The target was CbiX, a protein of cobalamin (vitamin B12) biosynthesis, or possibly one domain of it.

Target sequence: MAGRALVLFAHGARDARWREPFDRLRERLAAQQPDVDTRLAFLELMAPDLPGTIADLAANGTQSITIVPVFFGQGGHLRRDLPALVAQCTQAHPALSIRCADAVGEDDAVLDAIAGYCVRQLG

Starting binder, a helical miniprotein of 88 residues: MKKLVELLLKAIKEIKKSMTEEEKEKSLAQVEYILSKAKKYKDDEKKFRYLITSLKTSYNFYIAQGGKSRYPNYAISARIYKRYLKLQ

The site lay mainly on two helical stretches of the target, Leu50 to Asn60 and His77 to Ala92, and on the loop from Leu43 to Asp49. It mixed nonpolar side chains, such as Pro51, Ala55 and Leu85, with acidic ones, such as Glu44 and Asp81.

Binding was never measured, and every structure and outcome here came from a prediction model. Each mutant carried one or two swaps in the binder and was compared with the template, meaning the best design up to that point.

## Mutant 1: Met19→Phe and Tyr50→Arg

In the variant with Met19→Phe and Tyr50→Arg, the binder's predicted hold on the target was far weaker. Met19, in a loop, had made no lasting contact, whereas Tyr50, on helix 3, had lain against target Ala55, Ala58, Ala59 and His93. The mutant could not be placed reliably. Trading a ring for a flexible, charged chain on that largely nonpolar patch was a plausible cause, though neither swap was tested alone.

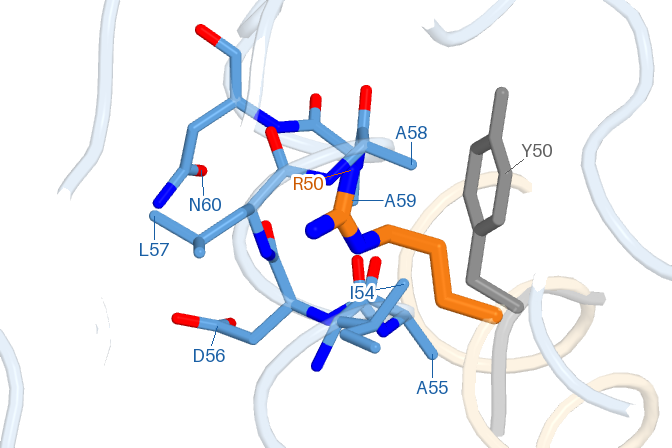
Tyr50→Arg overlaid on the template's pose near target Ala55, Ala58 and Ala59, with the old side chain gray, the new one orange and target residues blue. Throughout, dashed lines are the polar contacts of just the one model drawn; the discussion ignores those that don't recur across predictions.

## Mutant 2: Thr57→Ile

Once Thr57→Ile was made, the modelled interaction was severely undermined. Thr57, on helix 3, had nestled against target Pro51, Gln88 and Cys89, and with isoleucine no dependable binding mode emerged. Both side chains branch at the β-carbon, but isoleucine is larger and lacks the hydroxyl, so the spot may have had little room to spare.

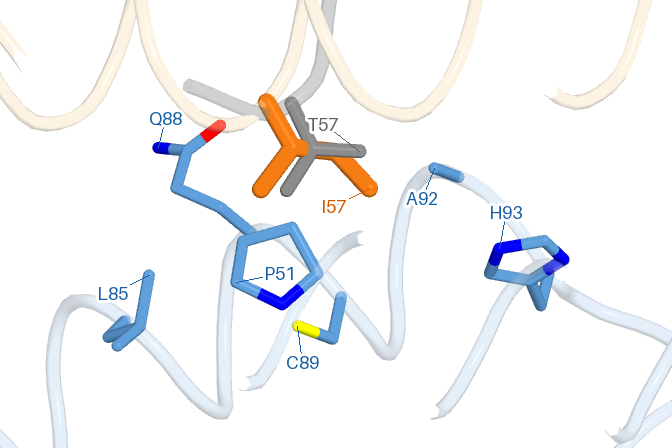
Thr57→Ile beside target Pro51, Gln88 and Cys89.

## Mutant 3: Tyr71→Lys

Tyr71→Lys in the binder greatly weakened predicted binding. From the loop before helix 4, Tyr71 had touched target Leu43, Glu44 and Asp81 and hydrogen-bonded to Asp81. Lysine might seem a natural partner for those acids, yet the mutant's position on the target became uncertain. Charge apparently could not replace a rigid ring ending in a hydroxyl.

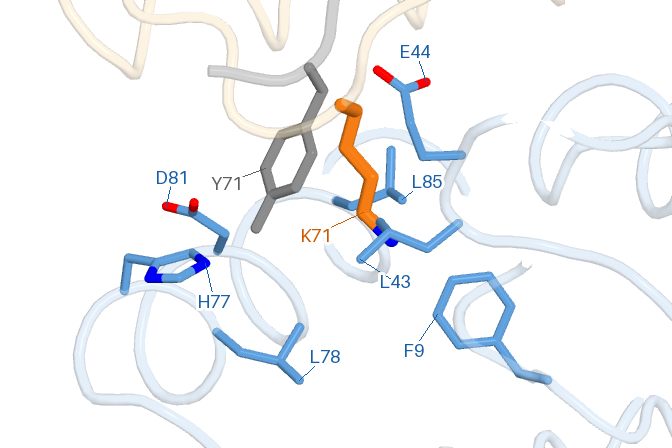
Tyr71→Lys overlaid on the template's pose near target Leu43, Glu44 and Asp81.

## Mutant 4: Phe61→Thr

For Phe61→Thr, the computed call was much worse. Phe61, on helix 3, had covered target Asp81, Ala84 and Leu85, and the model found no convincing arrangement without it. Threonine is short and partly polar, so it probably left the nonpolar surface of those residues uncovered.

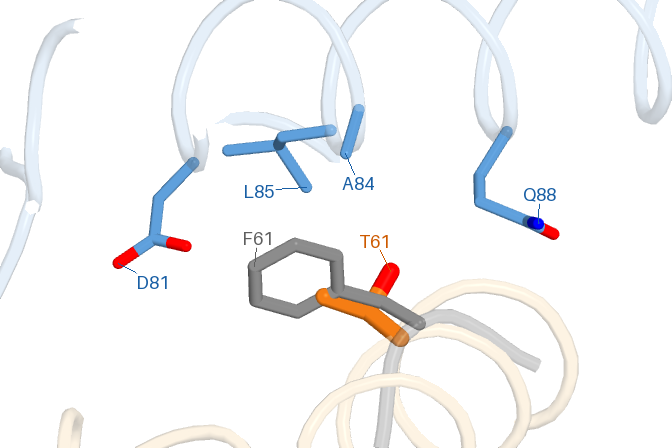
Phe61→Thr next to target Asp81, Ala84 and Leu85.

## Mutant 5: Thr57→Gln and Arg70→His

Thr57→Gln and Arg70→His, both within the binding region, were predicted to disfavor binding strongly. Arg70, in a loop, had leaned on target His77 and formed a salt bridge with Asp81, a job poorly suited to the shorter, mostly neutral histidine. Glutamine, like isoleucine earlier, added bulk where Thr57 had met target Pro51, Gln88 and Cys89. No trustworthy complex resulted, and either swap could have been responsible.

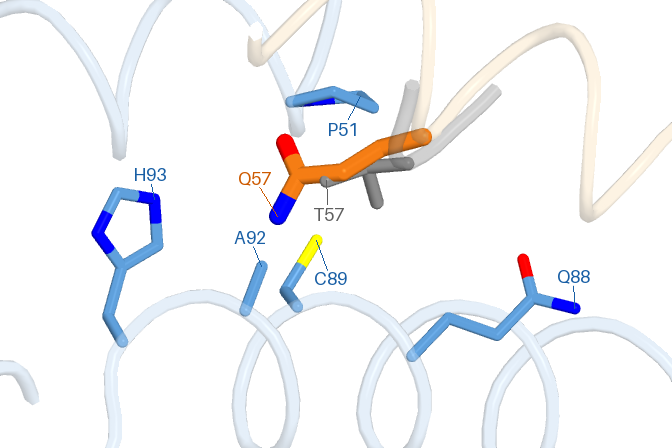
Thr57→Gln near target Pro51, Gln88 and Cys89.

## Mutant 6: Thr53→Met and Phe61→Trp

With Thr53→Met and Phe61→Trp in place, the binder underperformed the template in the prediction. On helix 3, Thr53 had only grazed target Ala92 and His93, while methionine rested on His93. Tryptophan kept phenylalanine's contacts with target Asp81, Ala84 and Leu85, reached Gln88 and hydrogen-bonded to the Asp81 backbone. These added contacts did not explain the decline, a reminder that touching more of the target need not mean fitting it better.

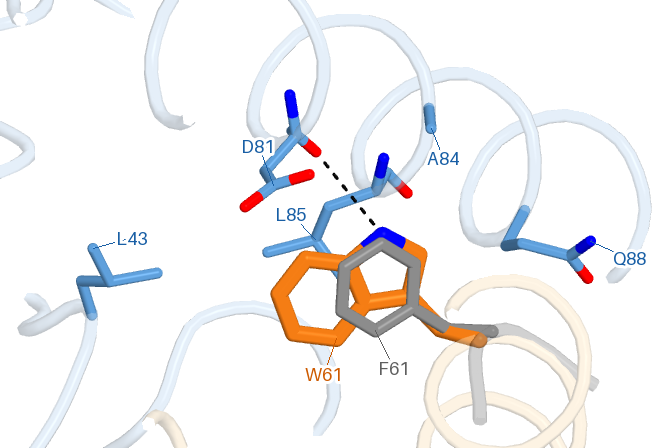
Phe61→Trp among target Asp81, Ala84, Leu85 and Gln88.

## Mutant 7: Lys26→Leu and Ile34→Thr

In the variant with Lys26→Leu and Ile34→Thr, the predicted hold was far stronger, and both swaps passed into the template. Neither helix 2 position had engaged the target steadily before. Thr34 still did not, but Leu26 now lay against target Leu45. Binder Glu22 and Glu25 gained salt bridges to target Arg14, and binder Ala29 met target Met46. Meanwhile binder Lys16 lost its salt bridge to target Asp49, and binder Lys46 let go of target Ala59.

Pairing two leucines buries nonpolar surface and was an attractive explanation. However, such scattered changes suggested a wider adjustment, to which Thr34 might have contributed.

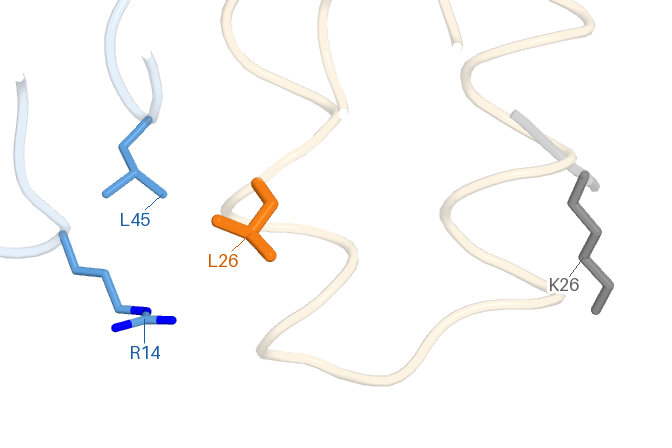
Lys26→Leu near target Arg14 and Leu45, with the earlier binder overlaid on the mutant's pose.

## Mutant 8: Ala29→Leu and Gln30→Arg

Once Ala29→Leu and Gln30→Arg were made, the computed interaction was undermined. On helix 2, leucine touched target Met46, as alanine had. Gln30 had rested on target Asp49 and hydrogen-bonded to both its side chain and backbone, whereas arginine offered just a salt bridge to it. The charge pair may have been a poor exchange for the amide's close fit, but the larger residue at 29 was also a suspect.

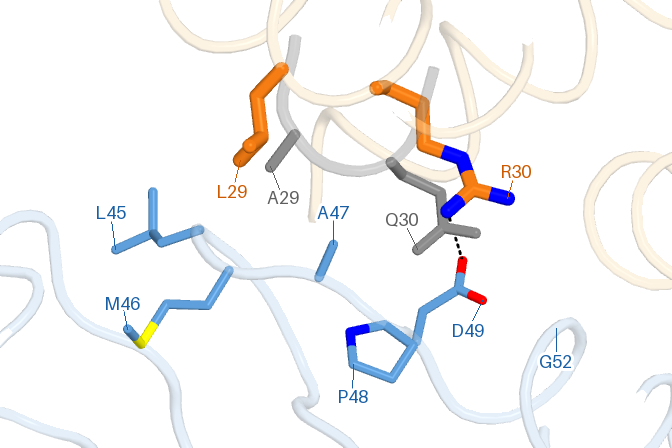
Gln30→Arg and Ala29→Leu alongside target Met46, Ala47, Pro48 and Asp49.

## Mutant 9: Phe61→Tyr and Tyr71→His

Phe61→Tyr with Tyr71→His sharply weakened modelled binding. Phe61 had sat on target Ala84 and Leu85, while Tyr71 had contacted target Leu43 and Glu44 and hydrogen-bonded to Asp81. Although both replacements were aromatic, the mutant had no well-defined placement. The added hydroxyl at 61 may have been hard to accommodate, or histidine may have been too short to stand in for Tyr71.

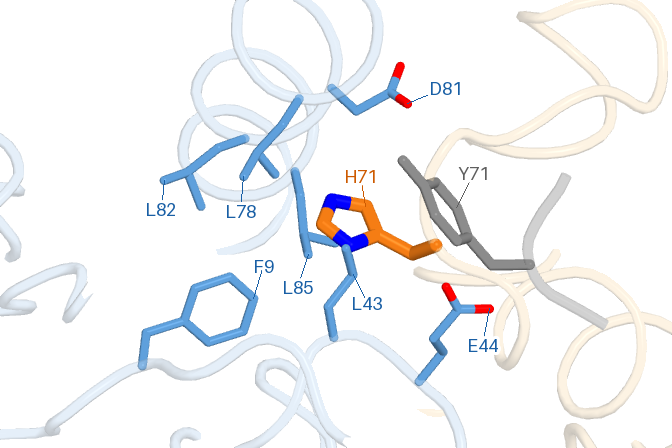
Tyr71→His overlaid on the template's pose near target Leu43, Glu44 and Asp81.

## Mutant 10: Tyr50→Trp

For Tyr50→Trp, the predicted call was no real difference, so tyrosine stayed. Tryptophan covered the same target residues: Ala55, Ala58, Ala59 and His93. Elsewhere, binder Tyr74 reached target Asp49, while binder Glu22 and Lys47 lost their polar links to target Arg14 and Asn60, respectively. The patch seemed to accept either broad ring.

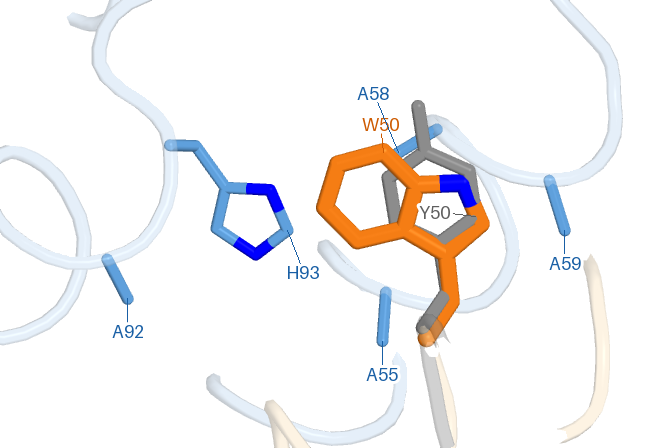
Tyr50→Trp over target Ala55, Ala58, Ala59 and His93.

## Mutant 11: Gln30→Trp and Tyr74→Leu

Gln30→Trp and Tyr74→Leu within the binding region heavily disfavored binding in the model. The first removed the amide that had hydrogen-bonded to target Asp49. The second removed the helix 4 ring that had lain against target Pro51 and Leu85. The mutant could not be docked with any certainty. Lost polar bonds, crowding by tryptophan or leucine's shorter reach could each have contributed.

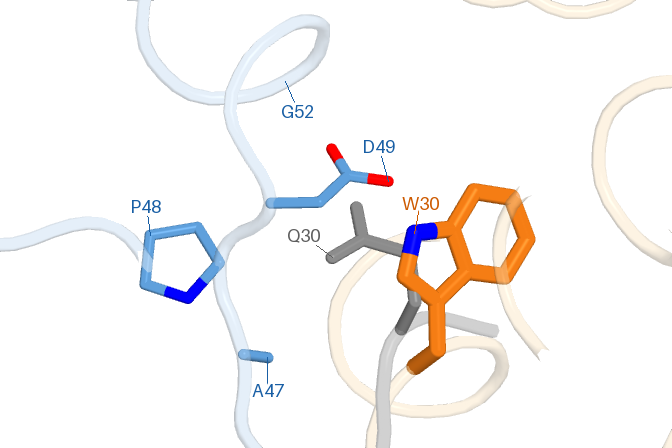
Gln30→Trp overlaid on the template's pose near target Pro48, Asp49 and Gly52.

## Mutant 12: Ser54→Arg

With Ser54→Arg in place, the binder was predicted to fall far short of the template. Ser54, on helix 3, had been tucked against target Pro51. Arginine kept that contact, touched Gly52 and formed a salt bridge with Asp49. However, binder Gln30 lost its hydrogen bond to the target Asp49 backbone, and binder Glu22 parted from target Arg14. A long side chain in this central spot probably disturbed the fit around it.

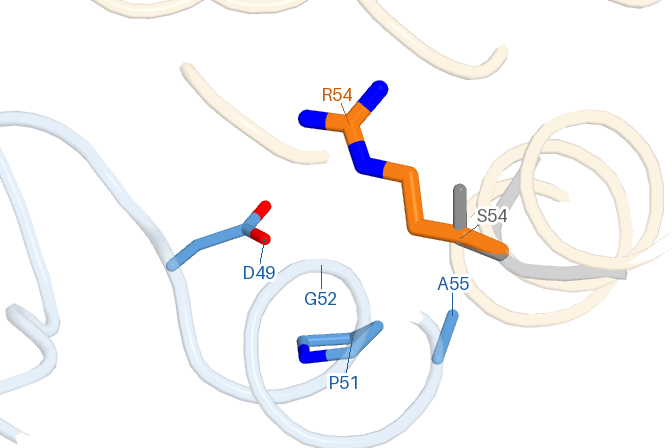
Ser54→Arg close to target Asp49, Pro51 and Gly52.

## Mutant 13: Ala29→Leu

In the Ala29→Leu variant, the computed hold was weaker. Alanine had touched only target Met46, and leucine spread onto Leu45 and Ala47 as well. Yet neighboring binder Gln30 no longer rested on target Asp49 or bonded to its backbone. The extra bulk may have nudged helix 2 away from the target loop. This swap could therefore have accounted for the decline in mutant 8 without Gln30→Arg.

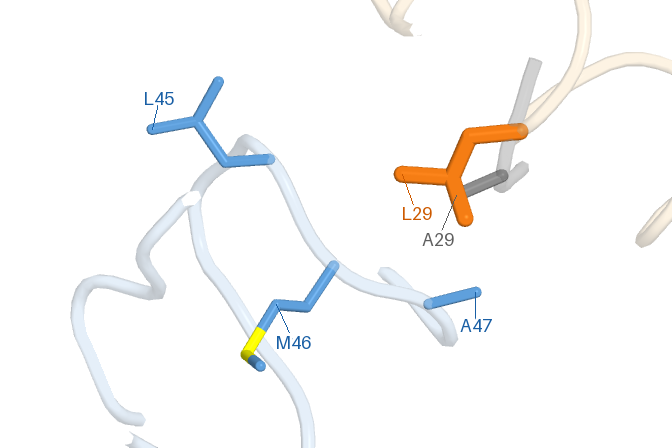
Ala29→Leu facing target Leu45, Met46 and Ala47.

## Mutant 14: Tyr33→Arg

Once Tyr33→Arg was made, the predicted interaction was roughly preserved, and the template was kept. Arginine retained this helix 2 position's contacts with target Ala47 and Pro48 and added a salt bridge to Asp56. Binder Lys46 and Tyr74 also reached target Ala59 and Asp49, respectively. Against that, binder Glu22 left target Arg14, Ala29 left target Met46, and Gln30 lost its bond to the target Asp49 backbone. Gains and losses appeared to cancel.

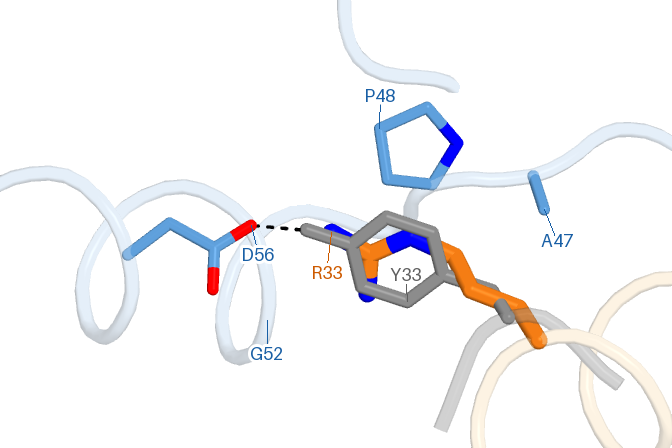
Tyr33→Arg beside target Ala47, Pro48 and Asp56.

## Mutant 15: Ser58→Asn

Ser58→Asn in the binder strengthened predicted binding and was carried into the template. Ser58, on helix 3, had only brushed target Asp49 and Pro51. Asparagine hydrogen-bonded to Asp49 and settled against Pro51. Binder Asn73 also gained a hydrogen bond to the target Met46 backbone, and binder Tyr74 met Asp49, although the salt bridge from binder Glu22 to target Arg14 disappeared. The slightly longer side chain seemed to close a gap while offering the carboxylate a hydrogen-bond donor.

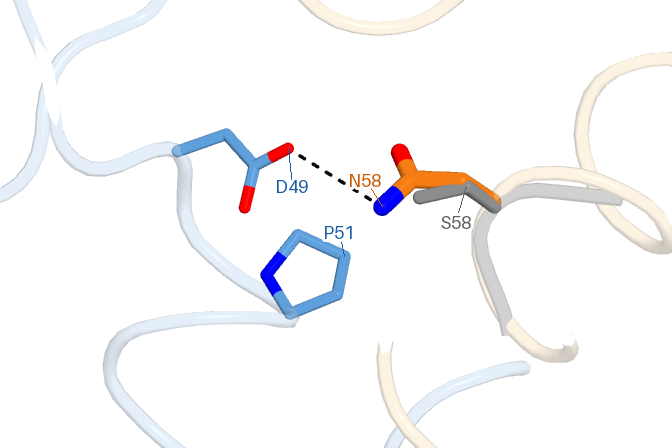
Ser58→Asn next to target Asp49 and Pro51.

## Mutant 16: Tyr33→Glu and Thr53→His

For Tyr33→Glu with Thr53→His, the computed call was much worse. Glutamate kept tyrosine's contact with target Ala47 but not Pro48. Histidine, where threonine had hardly reached the target, touched Ala92 and hydrogen-bonded to its backbone. Binder Lys46 met target Ala59, but binder Gln30 and Lys47 lost hydrogen bonds to the target's Asp49 backbone and Asn60, respectively. Repulsion from target Asp56 would fit the earlier tolerance of arginine at 33, though His53 could not be excluded as the cause.

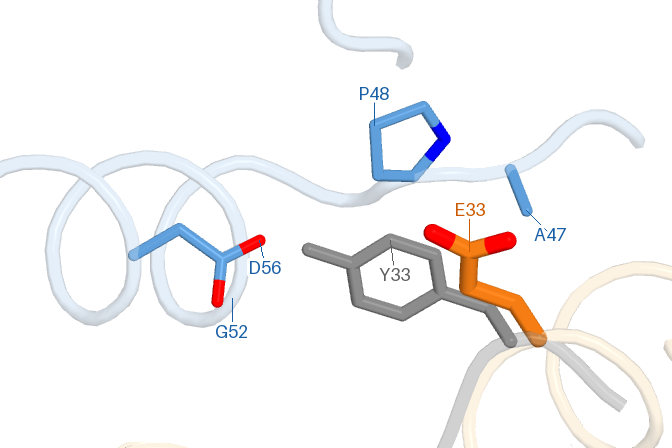
Tyr33→Glu near target Ala47, Pro48 and Asp56.

## Mutant 17: Leu26→Met and Tyr50→Asp

Leu26→Met and Tyr50→Asp within the binding region were predicted to disfavor binding. Methionine kept leucine's contact with target Leu45. Aspartate still touched target Ala55 and Ala59 and gained a hydrogen bond to the Ala59 backbone, but lost Ala58 and His93. Reduced coverage of that patch seemed the likelier cause, consistent with the earlier variants at 50, although the swaps were not separated.

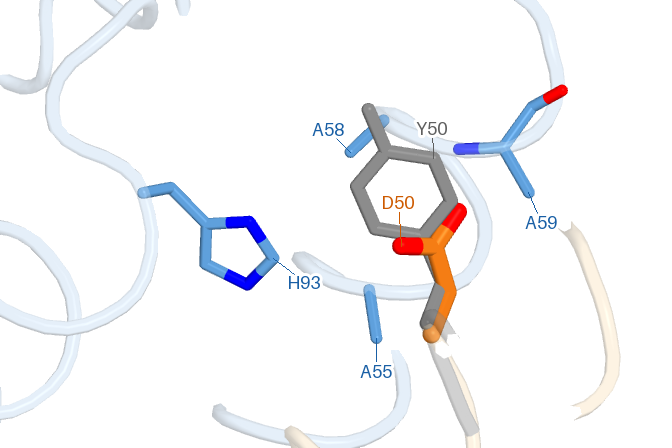
Tyr50→Asp near target Ala55, Ala58, Ala59 and His93.

## What the target wanted

The best design was mutant 15, which combined Lys26→Leu, Ile34→Thr and Ser58→Asn. Its interface was modelled with confidence, and its predicted binding was far better than the starting binder's.

Final sequence: MKKLVELLLKAIKEIKKSMTEEEKELSLAQVEYTLSKAKKYKDDEKKFRYLITSLKTNYNFYIAQGGKSRYPNYAISARIYKRYLKLQ

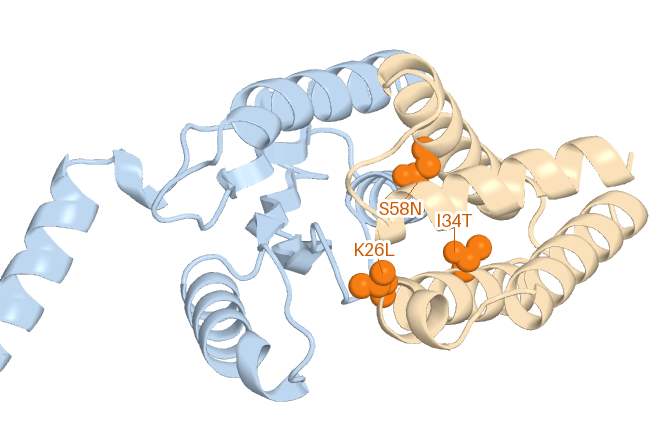
The whole final complex, with the target pale blue, the binder pale orange and the side chains at the Lys26→Leu, Ile34→Thr and Ser58→Asn swaps as orange spheres.

The predictions favored aromatic cover of the target's nonpolar surfaces: binder Phe61 on target Ala84 and Leu85, tyrosine or tryptophan at 50 on the target's alanine patch, and Tyr71 between target Leu43 and Asp81. On evidence from paired swaps only, they also supported Tyr74 by target Pro51 and Leu85, and Leu26 against target Leu45, accompanied by Thr34.

The target's acids were best served by well-placed hydrogen-bond donors. Binder Asn58, Gln30 and Ser77 met target Asp49, while binder Gln65, Arg70 and Tyr71 met target Asp81. Binder Lys37 and Tyr41 engaged target Asp56, and position 33 nearby accepted tyrosine or arginine. Of these donors, only Asn58 was shown by a single swap to bring a predicted gain.

The predictions argued against enlarging binder Ala29, Ser54 or Thr57, against giving up the rings at 61 and 71, and more tentatively against charge at 50 or an acid at 33. Above all, they favored side chains that fitted the available space over larger ones that added a contact at the expense of their neighbors' bonds.